The target is single-stranded DNA-binding protein from Clostridium: MNRVMLIGRLTKDAELKQIEDRDVSLLRFVIAVNRYYNKENSKTDYIPIVVWGRHAEAIHKYMKKGKLISVVGRIQARNYEDKNGNKKYGIEIVSNEIKFLDPKKIDKVVSN

The starting antibody Fv, with VH and VL each numbered sequentially, is: VH: EVTLKESGPALVKPTQTLTLTCTFSGFSISITGVEAGWIRQPPGKALEWLANIYWDDDKAYNPSLKNRLTISKDTSKNQVVLTMTNMDPVDTATYYCARLYSPKNQVWGQGTMVTVSS VL: DIQMTQSPSSLSASVGDRVTITCLASEDIYVFLAWYQQKPGKAPKLLIYAADDLRSGVPSRFSGSGSGTDYTLTISSLQPEDFATYYCQQDYLQKETFGGGTKVEIK

Predicted starting complex, target first:
């Protein structure tokens, strides 16, 4: 079984990419996930997420820095060579389920 | 050109299991990011979503039918398969498969009519 | 589960009329709304996605609008080929729901 559930905030605006001559879209982004210790020992994990296909196209307009989301997906190993030829070993979360958790805008935004 | 074709029985008796196959032509269902699904429509009634399957074999099911539905794919045959157990006359409908890849690249099959009767 | 309430269920109109169809979602769907056209004996055809994005090849007389829970399809000048049934569909959170449909008939 491979299932991951996370809640976190986007670290920057996500941008939609087209791969394979417009046959598939993808959205890669990072969420900040807080480790809840105490105020003095709080830590943040930066978790890479990828969304493919029509869900990437549907959500990208809302994927702005600071957006609070829940992510349900699976861990996928990602091994690649960097531009210098070094082998890199990483993971990313492949998700088909993103839920927006921020409340709707309210009139107090005007006071900012 | 991408086309989808549904195949399966036109007549099913109550309590039997329905198996429908969607065959893709001109496109591989194994391409990263691909999503395919099944939708049905009873005669004269609204569309009803049944199930989706993703390129990485993740699946989603209509909650009201989840216990009766199984979606799968056979990448060697370029096919998506829907199985629906314990058929009933209310399940009489046209069954469509669709490629839900992106809004720009959405493709539907022509549909196949399935009648459930004694 | 997100429910879609589509209205009207049917309407009669003449060629050249402006037609408006609405869908209400039971909760915010963040513009994850599509509009489909279906003619008798045919598969549904996607017209609009993301509430207001026209699919390539769809005539510009079709337009979508809305946000939050309230969404609208407008046909600015109805043509003979537009007599069909129209469905809204939400796909927020991977659990798709169609509206009940709106049949557009010749007056």
């Amino acid at each position: 079984m491979n299932r991951v559930m996370l809640i976190g905030r986007l670290t920057k605006d996500a941008e939609l990419k087209q791969i394979e001559d417009r046959d598939v879209s993808l959205l890669r982004f990072v969420i900040a996930v807080n480790r809840y210790y105490n105020k003095e020992n709080s830590k943040t994990d930066y978790i890479p997420i990828v969304v493919w296909g029509r869900h990437a196209e549907a959500i990208h307009k809302y994927m702005k820095k600071g957006k609070l989301i829940s992510v349900v997906g699976r861990i996928q190993a990602r091994n690649y060579e960097d531009k210098n030829g070094n082998k890199k070993y990483g993971i990313e979360i492949v998700s088909n389920e993103i839920k927006f958790l921020d409340p709707k805008k309210i009139d107090k935004v005007v006071s900012n | 050109e991408v086309t989808l074709k549904e195949s399966g029985p036109a007549l099913v008796k109550p309590t039997q299991t329905l198996t429908l196959t969607c065959t893709f032509s001109g496109f591989s269902i194994s391409i990263t990011g691909v999503e395919a699904g099944w939708i049905r429509q009873p005669p004269g009634k609204a569309l009803e979503w049944l199930a989706n399957i993703y390129w990485d074999d993740d699946k989603a099911y209509n909650p009201s039918l989840k216990n009766r539905l199984t979606i799968s794919k056979d990448t060697s045959k370029n096919q998506v398969v829907l199985t629906m157990t314990n058929m009933d006359p209310v399940d009489t409908a046209t069954y469509y498969c669709a490629r839900l890849y992106s809004p720009k690249n959405q493709v539907w099959g022509q549909g196949t009519m399935v009648t459930v009767s004694s | 589960d997100i429910q879609m309430t589509q209205s009207p269920s049917s309407l009669s109109a003449s060629v050249g009329d402006r037609v408006t169809i609405t869908c209400l979602a039971s909760e915010d769907i963040y513009v994850f709304l599509a509009w489909y056209q279906q003619k008798p004996g045919k598969a549904p055809k996607l017209l609009i996605y993301a509430a207001d994005d026209l699919r390539s090849g769809v005539p510009s007389r079709f337009s979508g609008s809305g946000s939050g829970t309230d969404y609208t399809l407008t046909i600015s000048s109805l043509q003979p080929e537009d007599f069909a049934t129209y469905y809204c569909q939400q796909d927020y959170l991977q659990k798709e729901t169609f509206g009940g449909g709106t049949k557009v008939e010749i007056k």

Every structure and outcome described here is a computed prediction that has not been checked by experiment.

## Round 1: VL Y30Q

Relative to the starting design, VL Y30Q is predicted to bind better. The tyrosine in CDR-L1 lies against target Y62 and F100, with its backbone hydrogen-bonded to Y62. Glutamine gives up Y62, rests on target K99 and F100, and hydrogen-bonds to the F100 backbone. Its flexible amide seems well suited to this exposed stretch of main chain, although contacts elsewhere shift too. This variant becomes the current lead.

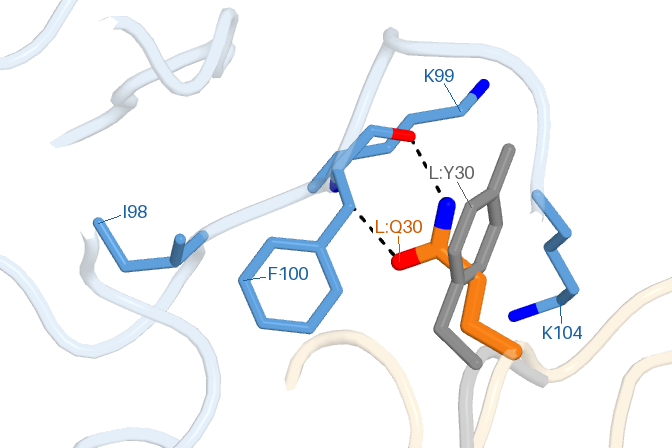
VL Y30Q near target K99 and F100, with the old binder overlaid on the new pose, the old side chain gray, the new one orange and target residues blue. Here and below, any dashes link polar atoms that lie close in one sampled model; the description keeps to bonds found in a majority of the models.

## Round 2: VH L100E + VL E96D

The change is VH L100E + VL E96D, and the predicted hold on the target is far looser. In the current lead, VH L100 touches target R54 and VL E96 forms a salt bridge with it. The mutant cannot be placed reliably, so its contacts are unknown. Extra acid near an arginine sounds attractive, but aspartate may be too short, and the new glutamate may crowd an already acidic pocket. Neither mutation stays.

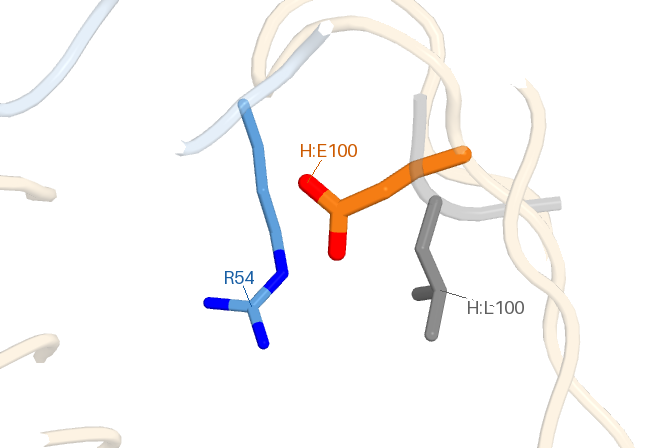
VH L100E beside target R54.

## Round 3: VH T32F + VH N52Y

Carrying VH T32F + VH N52Y, the antibody is expected to bind far more weakly than the current lead. VH T32 rests against target W52, while VH N52 only grazes target R54. Again no dependable pose emerges. The aromatic rings may need more room than is available, but neither can be blamed alone, and both are dropped.

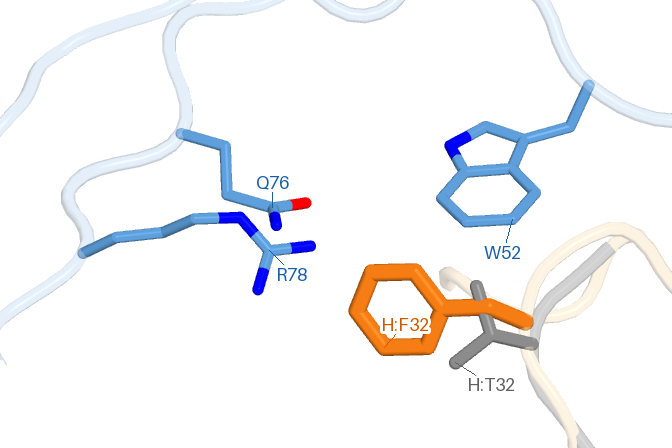
VH T32F with target W52, Q76 and R78.

## Round 4: VH Y101Q + VL Q94R

VH Y101Q + VL Q94R is predicted to be strongly favorable for binding. In CDR-H3, glutamine loses the tyrosine's hydrogen bond to the target R22 backbone but preserves the contact with target V24 and the main-chain bond to target R54. In CDR-L3, arginine stays against target N96 and lets go of E97.

The new contacts arise nearby: VH R99 forms a salt bridge with target D23, and VH N105 also meets that aspartate. A slimmer residue at VH 101 may let the loop settle closer, though the two mutations cannot be separated here. Both enter the current lead.

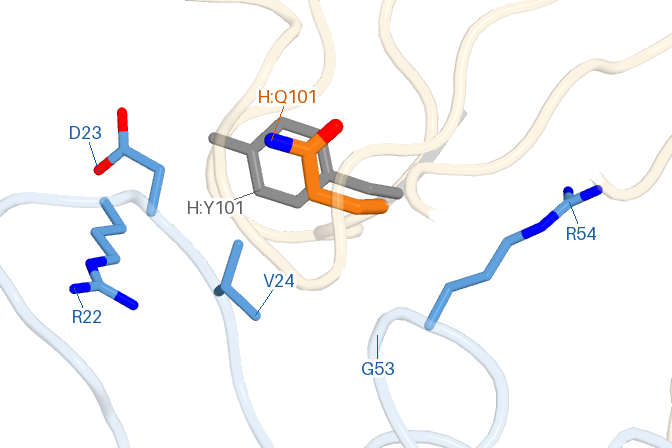
VH Y101Q among target R22, D23, V24 and R54.

## Round 5: VH T32E

Relative to the current lead, VH T32E is expected to bind about the same. Glutamate leans on target W52 just as threonine does, and its charge finds no new partner. Threonine stays at this CDR-H1 position.

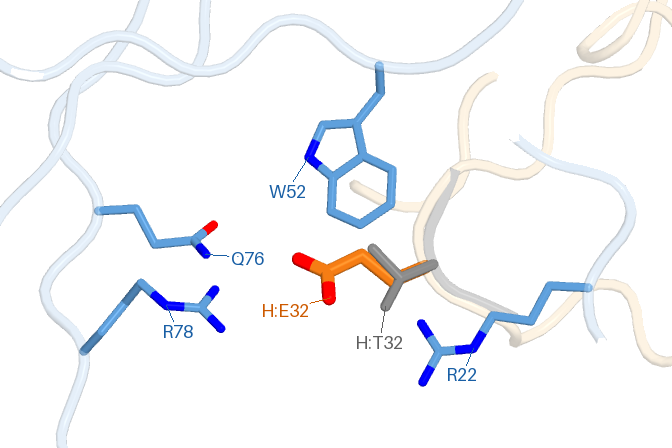
VH T32E with target R22, W52, Q76 and R78.

## Round 6: VH T32I + VH R99W + VH L100Q

With VH T32I + VH R99W + VH L100Q, the modelled grip is much looser. Isoleucine maintains the contact with target W52, and glutamine meets target R54 more fully than leucine does. Tryptophan, however, finds no lasting partner: the arginine's salt bridge to target D23 disappears, along with the VH N105 contact there. Losing D23 is a plausible cause, though not an isolated one. The current lead stands.

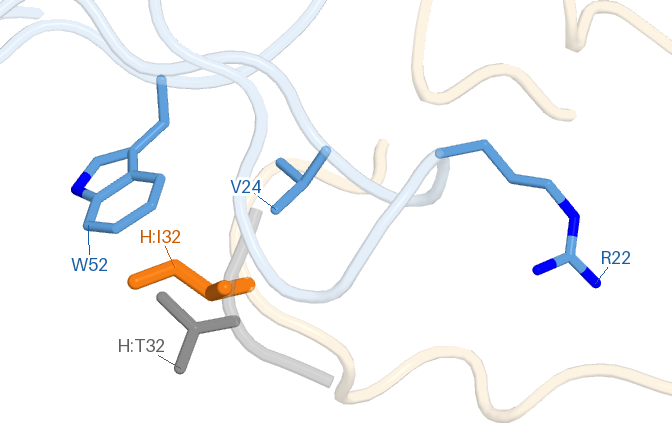
VH T32I near target R22, V24 and W52.

## Round 7: VH G33Y + VL F32Y

Carrying VH G33Y + VL F32Y, the binder has weaker predicted binding than the current lead. At VH 33, tyrosine presses on target V24 and W52, which glycine only skims, but VH T32 loses W52 and VH Q101 loses V24. The ring may simply displace its neighbors.

At VL 32, tyrosine retains target H55 and I59 and adds a hydrogen bond to the I98 backbone, while losing A58 and F100. That could be a poor trade on a largely hydrophobic patch. Neither mutation is kept.

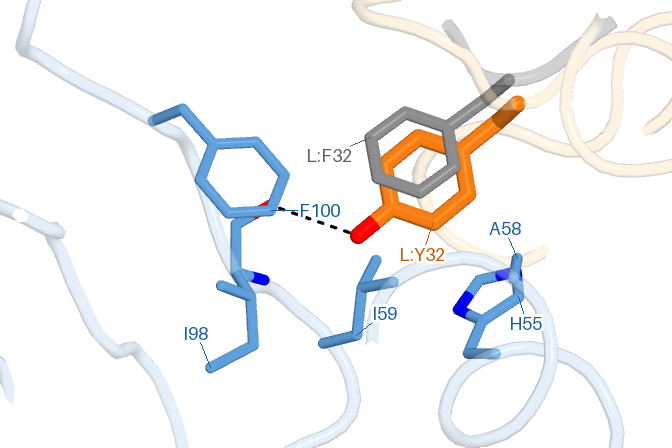
VL F32Y with target H55, A58, I59, I98 and F100.

## Round 8: VH T32Q

VH T32Q is computed to be roughly neutral for binding. Glutamine, like threonine and glutamate, sits against target W52. This contact apparently accepts polar side chains of different length and charge. The current lead keeps threonine.

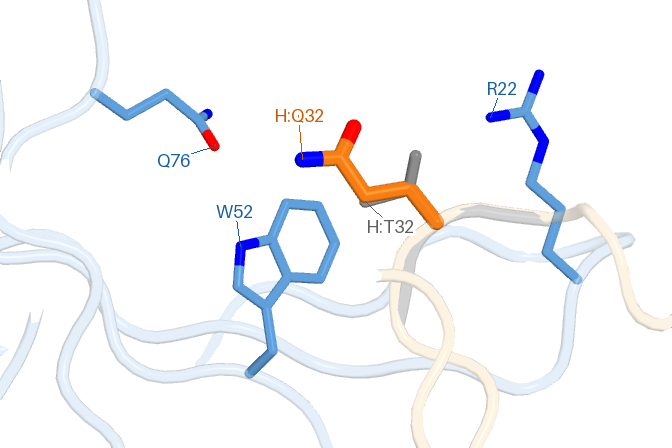
VH T32Q beside target R22, W52 and Q76.

## Round 9: VH L100G

Compared with the current lead, VH L100G is predicted to bind worse. Leucine only brushes target R54, so little direct contact is lost when glycine makes none. Yet neighboring VH R99 loses its salt bridge to target D23. Leucine may help hold CDR-H3 in a shape that flexible glycine cannot maintain, and it stays.

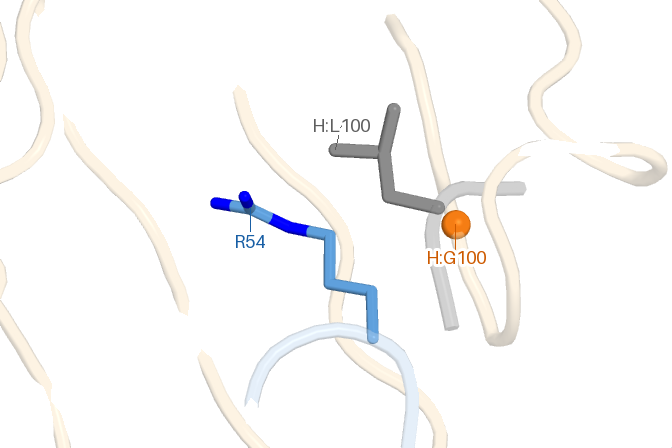
VH L100G next to target R54.

## Round 10: VH R99E + VL Q30F

The mutations are VH R99E + VL Q30F, and the expected hold is far looser. Glutamate puts a like charge near target D23, and both the salt bridge and the VH N105 contact there vanish. Phenylalanine at VL 30 touches target Y62 and F100, but its ring cannot make glutamine's hydrogen bond to the F100 backbone. Either loss could matter, and the pair is discarded.

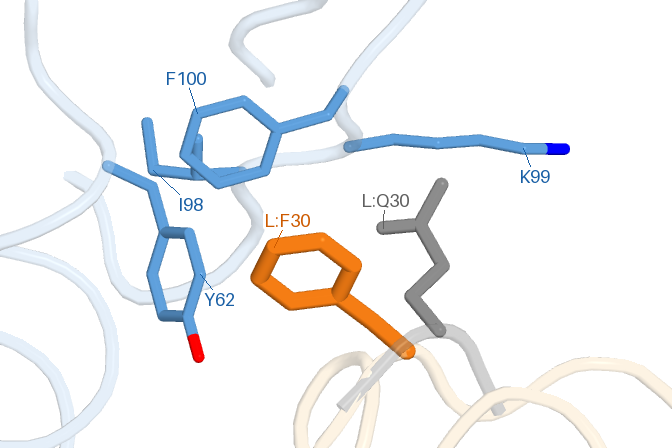
VL Q30F among target Y62, I98, K99 and F100.

## Round 11: VH A60Y + VL A51V + VL Y92F

Carrying VH A60Y + VL A51V + VL Y92F, the antibody improves on the current lead in predicted binding. Tyrosine at VH 60, in CDR-H2, hydrogen-bonds to target N96, which alanine does not reach. VL 51 has no stable target contact before or after, and VL 92 rests on target K99 with or without its hydroxyl.

Nearby, VL D91 moves against target R54 and bonds through its backbone to H55, while VL V31 takes over target F100 from VL F32. The added hydrogen bonds may explain the gain, but no single mutation can claim it. All three join the current lead.

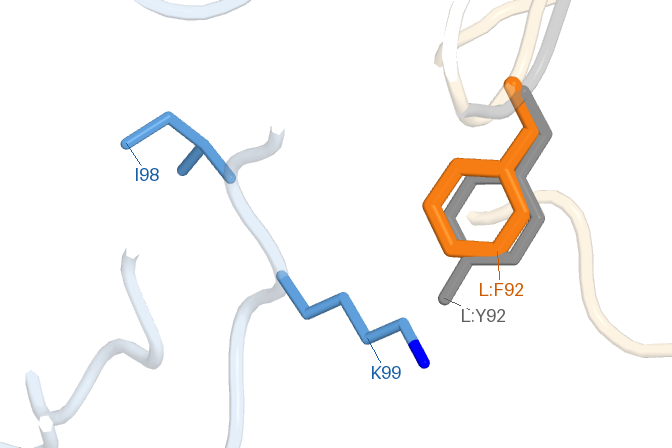
VL Y92F beside target I98 and K99.

## Round 12: VH W55L + VL D28M + VL V31W

VH W55L + VL D28M + VL V31W is predicted to be strongly unfavorable. The VH tryptophan lies against target W52, whereas leucine hardly reaches it. CDR-H1 also rearranges: VH T32 moves from target W52 to R22, which VH F27 and VH I31 release.

VL 28 has no lasting contact in either form, and VL 31 keeps target Y62 and F100. The lost aromatic contact is therefore the likeliest culprit, though it is not tested alone. The current lead is unchanged.

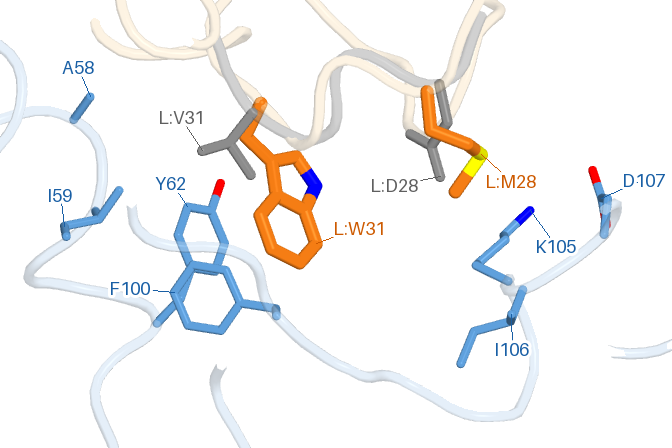
VL V31W + VL D28M with target Y62, F100, K105, I106 and D107.

## Round 13: VL Q30H + VL A50V

Relative to the current lead, VL Q30H + VL A50V is expected to bind far worse. Histidine only grazes target F100, losing glutamine's backbone hydrogen bond there and its contact with K99. Valine in CDR-L2 touches target A58 as alanine does, while VL V31 loses target F100 and VL D91 loses its backbone bond to target H55. The missing amide, extra bulk against the helix, or both may be responsible. Neither mutation is retained.

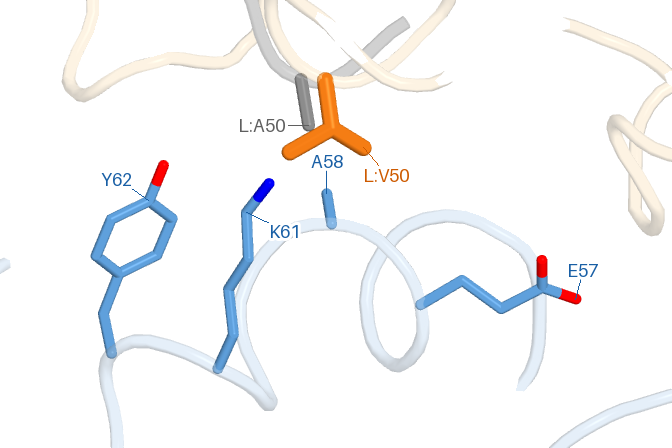
VL A50V facing target E57, A58, K61 and Y62.

## Round 14: VL F92D

The change is VL F92D, and the modelled hold is looser. Phenylalanine lies against target K99. Aspartate might seem a natural partner for lysine, but it makes no persistent contact, and adjacent VL D91 loses its backbone bond to target H55. Since tyrosine and phenylalanine both contact K99, this spot seems to prefer a ring against the lysine's hydrocarbon stem. Phenylalanine stays.

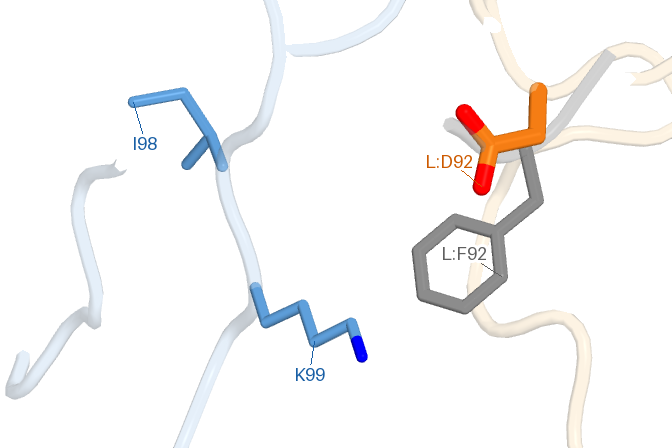
VL F92D near target I98 and K99.

## Round 15: VL V31D + VL Y49A + VL A50L

Carrying VL V31D + VL Y49A + VL A50L, the binder is expected to bind much less well than the current lead. Aspartate keeps valine's contact with target Y62 and adds a hydrogen bond, but abandons F100. Alanine removes the framework tyrosine's faint touch on target E57, and leucine at VL 50 still meets target A58. VL D53 also loses its salt bridge to target K61. Charge on an aromatic patch and a reshaped CDR-L2 could both contribute. None is carried forward.

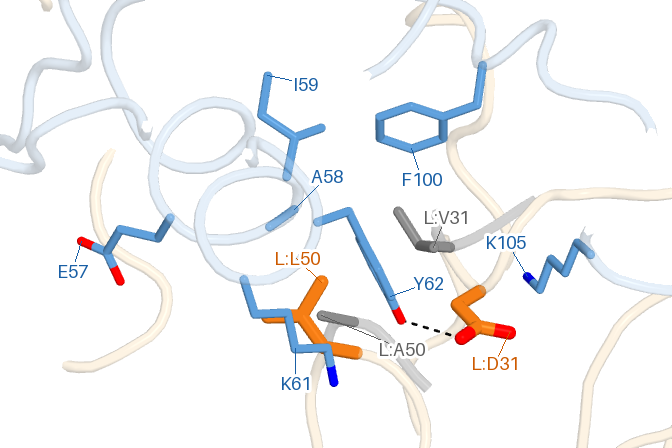
VL V31D + VL A50L with target A58, K61, Y62 and F100.

## What this target wants

The best design in the series is the round 11 variant, predicted to bind far better than the start. It carries VH A60Y + VH Y101Q + VL Y30Q + VL A51V + VL Y92F + VL Q94R.

Its sequence is: VH: EVTLKESGPALVKPTQTLTLTCTFSGFSISITGVEAGWIRQPPGKALEWLANIYWDDDKYYNPSLKNRLTISKDTSKNQVVLTMTNMDPVDTATYYCARLQSPKNQVWGQGTMVTVSS VL: DIQMTQSPSSLSASVGDRVTITCLASEDIQVFLAWYQQKPGKAPKLLIYAVDDLRSGVPSRFSGSGSGTDYTLTISSLQPEDFATYYCQQDFLRKETFGGGTKVEIK

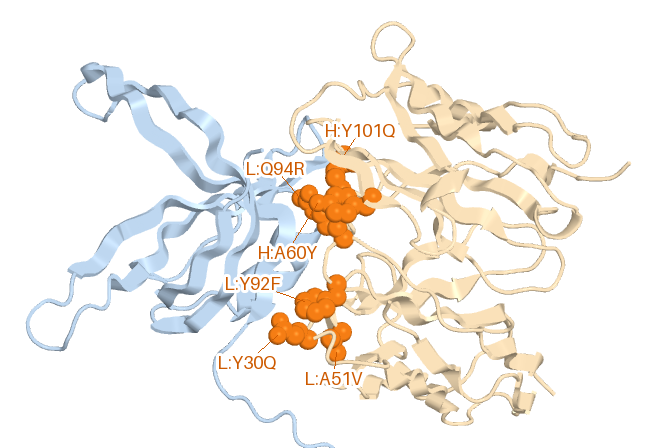
The whole final complex, with the target pale blue, the binder pale orange and side chains that differ from the start as orange spheres.

The predictions favor well-placed charge pairs: VH E35, VL D91 and VL E96 around target R54, VL D52 and VL D53 at target K61, VH D56 at target R74, and VH R99 at target D23. They also favor glutamine at VL 30 for the target F100 backbone, and leucine at VH 100, apparently as loop support. Glutamine at VH 101 and a tyrosine at VH 60 that reaches target N96 look useful, though only tested in combinations.

Nonpolar contacts complete the modelled interface, with a ring at VL 92 on target K99, VH W55 on target W52, VL V31 on target Y62 and F100, and VL F32 and the small VL A50 against the target helix. VH 32 accepts threonine, glutamate or glutamine about equally.

The predictions argue against glycine at VH 100 and aspartate at VL 92. Less directly, they discourage giving up the salt bridge to target D23, disturbing the pocket around target R54, shrinking VH W55, or adding bulk at VH 33 and VL 50.